The binder, an antibody Fv, covers a patch of β-strands and neighbouring loops on a CBM-cenC domain-containing protein from Flammeovirga yaeyamensis, where hydrophobic side chains lie among polar and charged ones. All structures and shifts in binding described here come from computation, not measurement.

Target: MGDWETTGKVKLMTKKGSFDGQNHIKLSPNSEATISKTIKLKPNTTYILSAYARLPNSDGKTIYENGWLGVKNYGAGQQPIIKYFKNDWYRQSILFTTGSNANKTLVYFTNKWKKHEVRVDHFELIESPSLKDSSI

Starting Fv: VH: EVQLVESGGGLVQPGGSLRLSCAASGFIVSLQIIHWVRQAPGKGLEWVASIFAYFGETSYADSVKGRFTISADTSKNTAYLQMNSLRAEDTAVYYCARTNLSIGGIGFDYWGQGTLVTVSS VL: DIQMTQSPSSLSASVGDRVTITCRASQSIGDDLAWYQQKPGKAPKLLIYSASTLFSGVPSRFSGSRSGTDFTLTISSLQPEDFATYYCQQTYNSGINGGTFGQGTKVEIK

Numbering runs sequentially along each chain, and binder residues are marked heavy or light. At the start, heavy F52, Y54 and F55 of CDR-H2 cover target I48, S50, R91, S93 and I126. Heavy E57 forms a salt bridge with target R91 and a hydrogen bond with target Y52, while heavy L101 rests on target L95. This design is the first reference, meaning the best so far, from which each variant is made and against which it is judged.

Heavy I28R+G56D is predicted to bind about as well as the reference, and is not kept. In CDR-H1, heavy I28 lies against target P129 and L131, whereas arginine retains only L131. Heavy position 56 makes no lasting contact as either glycine or aspartate.

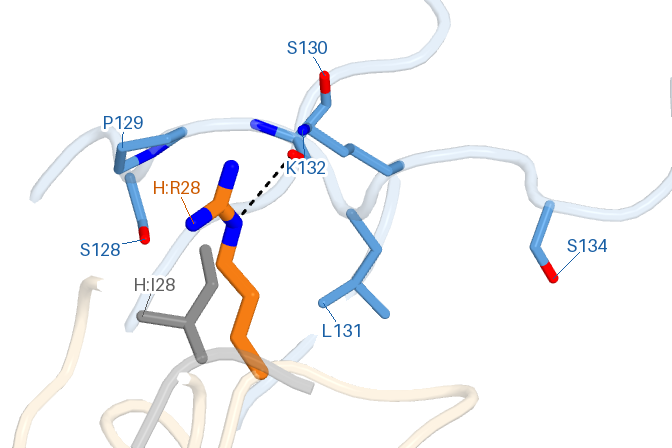
Heavy I28R near target P129 and L131, with the old side chain gray, the new one orange and target residues blue. Only one of the repeated predictions is pictured each time, with dashes for its possible hydrogen bonds; the discussion ignores those that don't recur across predictions.

Heavy F55E+E57D+S102D + light G95Y is predicted to bind far worse. The variant cannot be placed reliably, so only the old contacts offer clues. Heavy F55E puts a charge where a ring met target I48 and I126, and heavy E57D shortens the side chain reaching target R91. Either could be costly, but neither is separated from the changes at the two marginal contacts, heavy S102 and light G95.

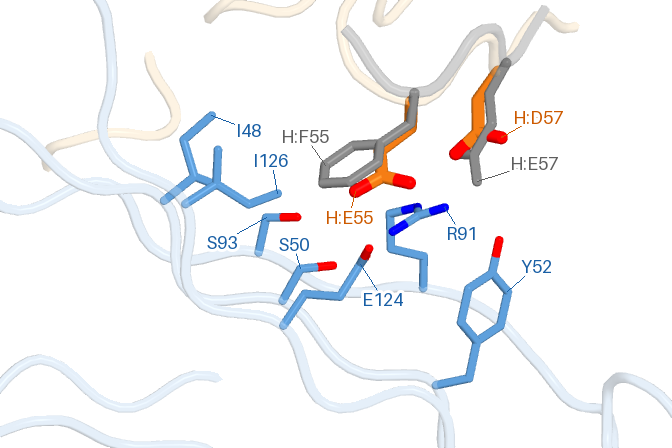
Heavy F55E+E57D overlaid on the reference pose, near target I48, Y52, R91 and I126.

Heavy G26W+E57Y is predicted to destabilize the complex severely. Heavy G26 only grazes target L131, while heavy E57 engages target Y52 and R91. No dependable bound structure emerges, and this pair alone cannot show which bulky replacement matters.

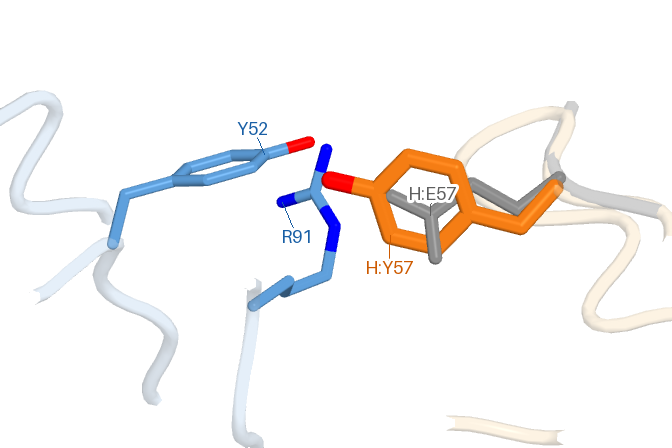
Heavy E57Y overlaid on the reference pose, beside target Y52 and R91.

With light S28D+S94E, the Fv is predicted to bind worse. Light S28 brushes target K61 and I63, and light S94 brushes target F85, K86 and Y90. The variant's placement is uncertain, but a nearby lysine is apparently not enough to make these two acids useful together.

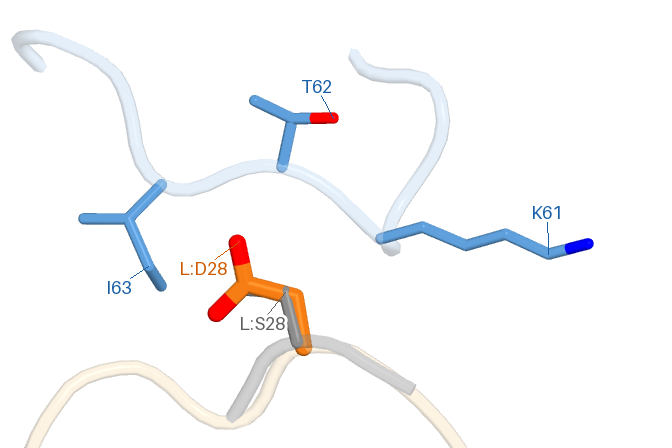
Light S28D overlaid on the reference pose, near target K61, T62 and I63.

Heavy E57Y alone is predicted to bind far worse, so it suffices for a large loss without heavy G26W. Again there is no trustworthy pose. A rigid aromatic ring plausibly fits poorly where a slender polar side chain lay against target R91.

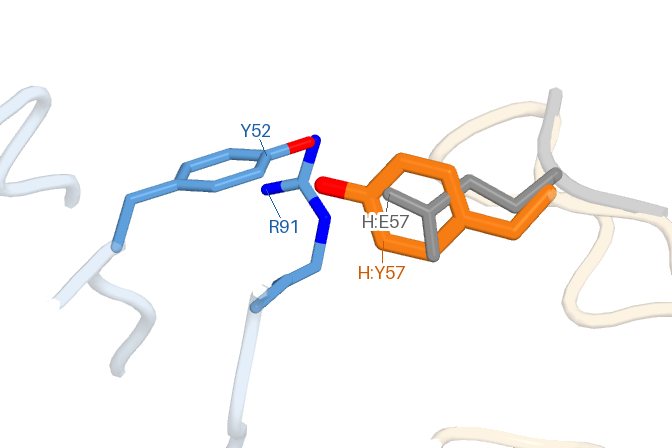
The single change heavy E57Y on the reference pose, with target Y52 and R91.

Heavy F27V is predicted to stabilize the complex and becomes the reference. This CDR-H1 phenylalanine skims target L131 and I136, and valine skims only L131. Such faint contacts do not explain the gain, though a smaller residue might let the loop settle differently.

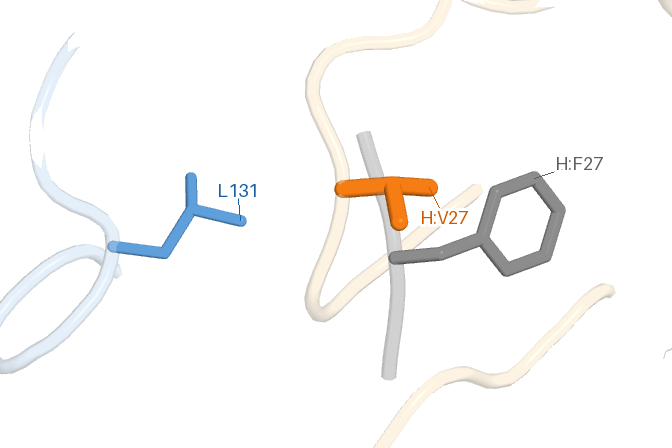
Heavy F27V beside target L131.

Heavy L101I+S102D, in CDR-H3, is predicted to bind far worse. In the reference, heavy L101 shares a main-chain hydrogen bond with target L95, which heavy S102 just reaches. The variant has no reliable pose. Branching close to the backbone could disturb that bond, or a carboxylate could sit badly beside the target leucine.

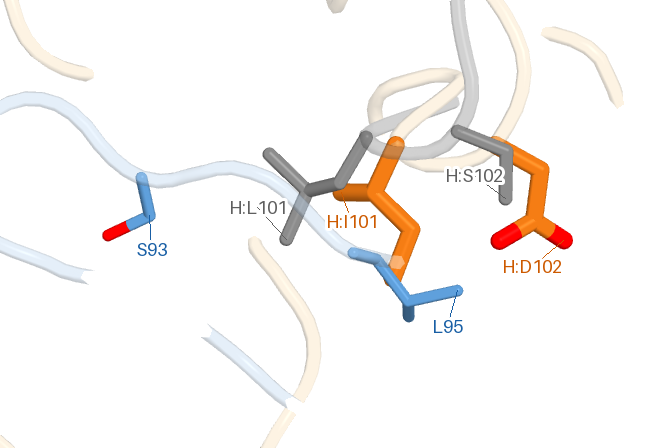
Heavy L101I+S102D overlaid on the reference pose, near target S93 and L95.

Heavy V27F+I28R + light Y92F+G95D is predicted to destabilize the complex. Light F92 still lies against target G60 and F85 but lacks tyrosine's hydrogen bond to the G60 backbone. Heavy R28 trades packing against target P129 and L131 for glancing contacts, and light D95 finds no steady partner. Heavy Y54 and F55 gain contact with target I48, evidently without compensating. The variant also undoes the favourable valine, so the loss cannot be assigned to one change.

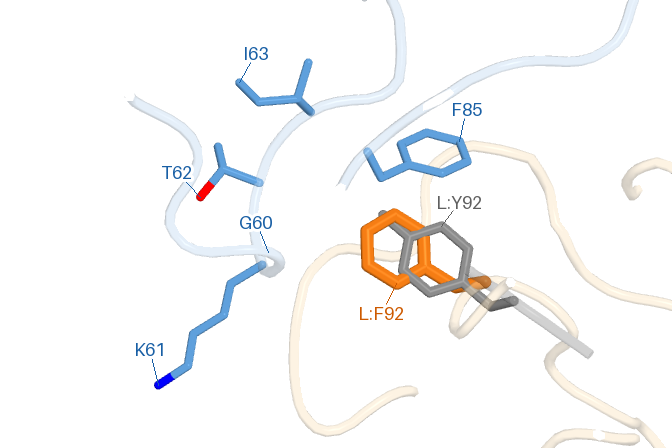
Light Y92F with target G60, I63 and F85.

For heavy L101K, the Fv is predicted to bind far worse, and its position on the target becomes uncertain. Lysine could in principle make the same backbone bond to target L95, which points to the side chain as the cause. A charge is probably unwelcome beside this hydrophobic residue.

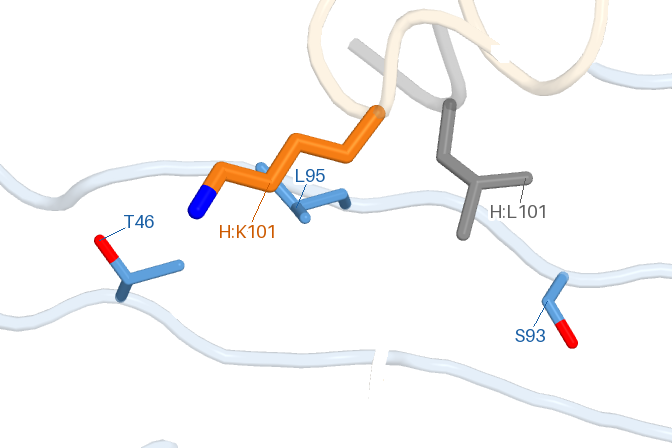
Heavy L101K overlaid on the reference pose, near target T46, S93 and L95.

Light I29A+G95N is predicted to bind better, and both changes enter the reference. In CDR-L3, light G95 only grazed target Y90 and R91. Asparagine packs against target Q92, bonds to it through its own backbone, and hydrogen-bonds to the backbone of target S93, a natural role for an amide beside a strand. Light A29 just reaches target F85, where isoleucine had no steady contact. The pose shifts: heavy I106 meets target I82, light D31 pairs with target K83, and light N93 bonds to target Y90, while light Y92 loses its bond to target G60. The asparagine looks influential but is not tested alone.

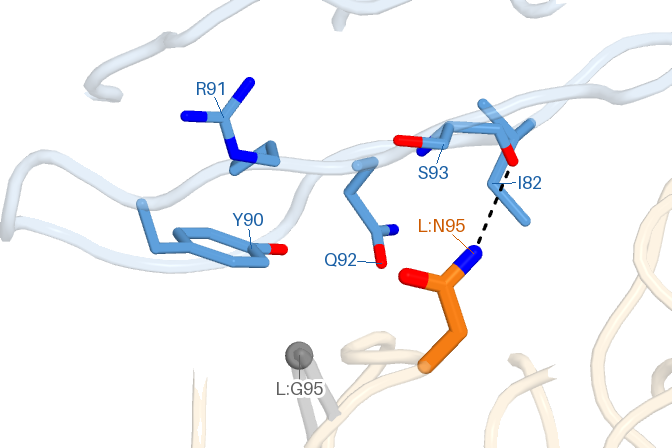
Light G95N among target I82, Y90, R91, Q92 and S93.

Heavy I103L leaves predicted binding essentially unchanged, and the reference stands. Neither isomer holds a contact with the target, and added packing between heavy L101 and target I94 brings no clear benefit.

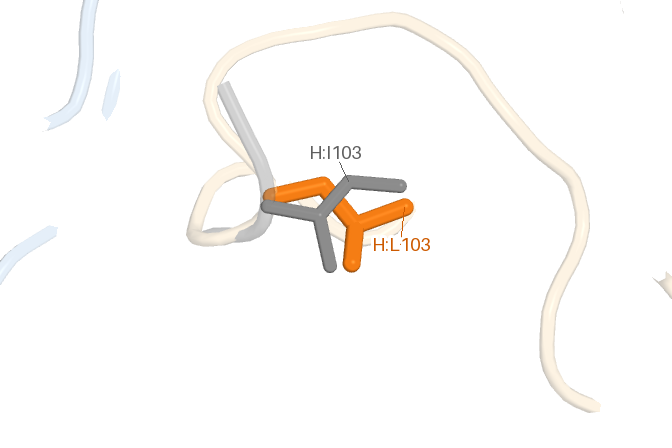
Heavy I103L, with no target residue near enough to draw.

Heavy F52G+S102A + light S28R+Y92F is predicted to bind worse. Glycine removes the ring that covered target S93, and alanine removes the hydroxyl that bonded to the backbone of target L95. Light R28 loses serine's main-chain bond to target G60. In the shifted pose, light F92 packs against target I63 and F85, but heavy E57 releases target Y52 and heavy I106 leaves target I82. Several of these losses may contribute.

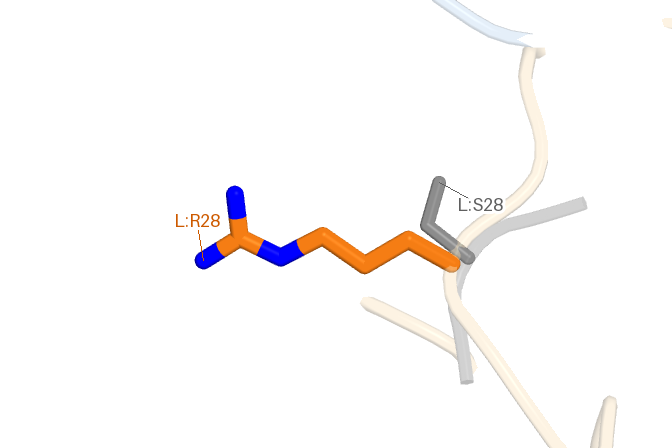
Light S28R, with the earlier binder overlaid on the new pose and no target residue near enough to draw.

Heavy E57Q+N100D + light D31N+N97E is predicted to stabilize the complex, and all four changes carry forward. Heavy Q57 gives up the salt bridge and the bond to target Y52, but stays against target R91 and bonds to its backbone. Light E97, where asparagine had no steady contact, lies against target F85 and forms a salt bridge with target K86. Light N31 releases target K83, but as the pose shifts light D32 takes over that salt bridge and light N93 pairs with the K83 backbone. Heavy position 100 has no steady partner before or after, and heavy S102 loses its bond to target L95. The gain belongs to the set, though it shows that a charge at heavy 57 is dispensable in this setting.

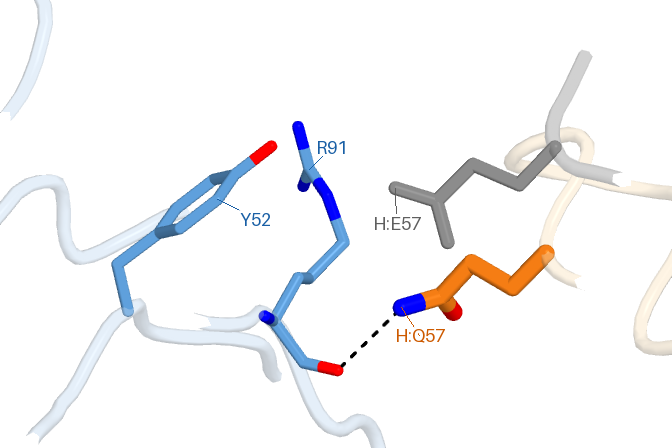
Heavy E57Q beside target Y52 and R91.

Heavy V27F+I103L + light A29I+E97N is predicted to bind worse and is set aside. Light N97 loses the salt bridge to target K86 and the packing against target F85. Heavy L103 gains contact with target Q78, while heavy F27 and light I29 touch little or nothing. The main-chain bonds to target L95 and K83 also disappear. This fits a useful role for light E97, although two other reversions accompany its removal.

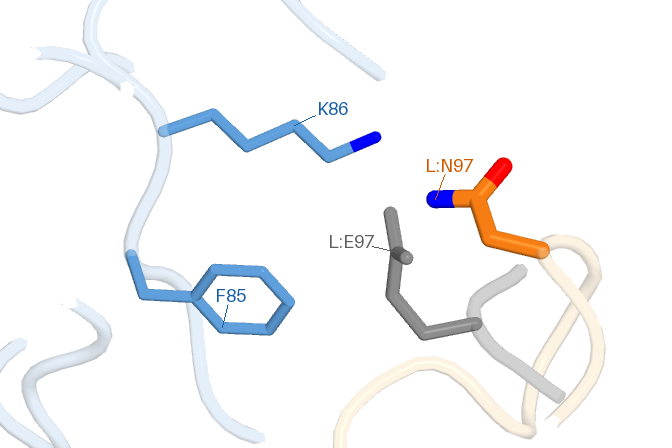
Light E97N beside target F85 and K86.

The best design overall carries heavy F27V+E57Q+N100D + light I29A+D31N+G95N+N97E. It is predicted to bind far better than the start, with moderate confidence in the modelled interface.

Final Fv: VH: EVQLVESGGGLVQPGGSLRLSCAASGVIVSLQIIHWVRQAPGKGLEWVASIFAYFGQTSYADSVKGRFTISADTSKNTAYLQMNSLRAEDTAVYYCARTDLSIGGIGFDYWGQGTLVTVSS VL: DIQMTQSPSSLSASVGDRVTITCRASQSAGNDLAWYQQKPGKAPKLLIYSASTLFSGVPSRFSGSRSGTDFTLTISSLQPEDFATYYCQQTYNSNIEGGTFGQGTKVEIK

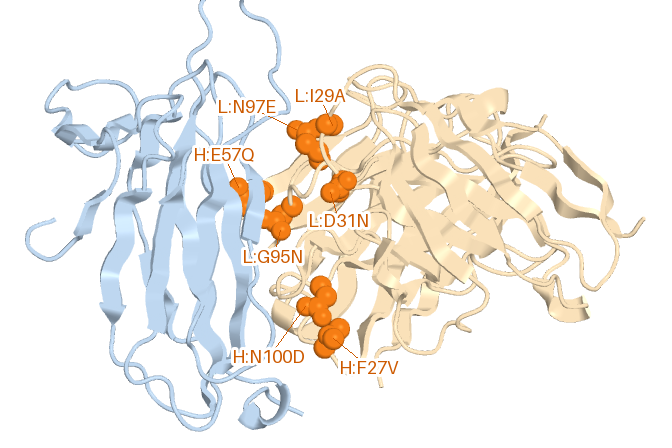
The whole final complex, with the target pale blue, the binder pale orange and side chains that differ from the start as orange spheres.

On this target, the predictions favour a heavy chain that covers the strands with hydrophobic side chains. Aromatics at heavy 52, 54 and 55 lie over target S93, I48, R91 and I126, and leucine at heavy 101 both packs against target L95 and pairs with its backbone. Heavy 57 appears to suit a long, flexible polar residue, glutamate or glutamine, beside target R91. Valine is preferred to phenylalanine at heavy 27, for reasons the contacts leave open.

From the light chain, the predictions favour polar partners, although the evidence comes from grouped changes: asparagines at light 93 and 95 to bond with the target backbone, and acids at light 32 and 97 to meet target K83 and K86. They argue most directly against tyrosine at heavy 57 and lysine at heavy 101. Less certainly, they disfavour stripping the CDR-H2 rings, placing an acid beside target L95, and adding acids merely because a target lysine is close.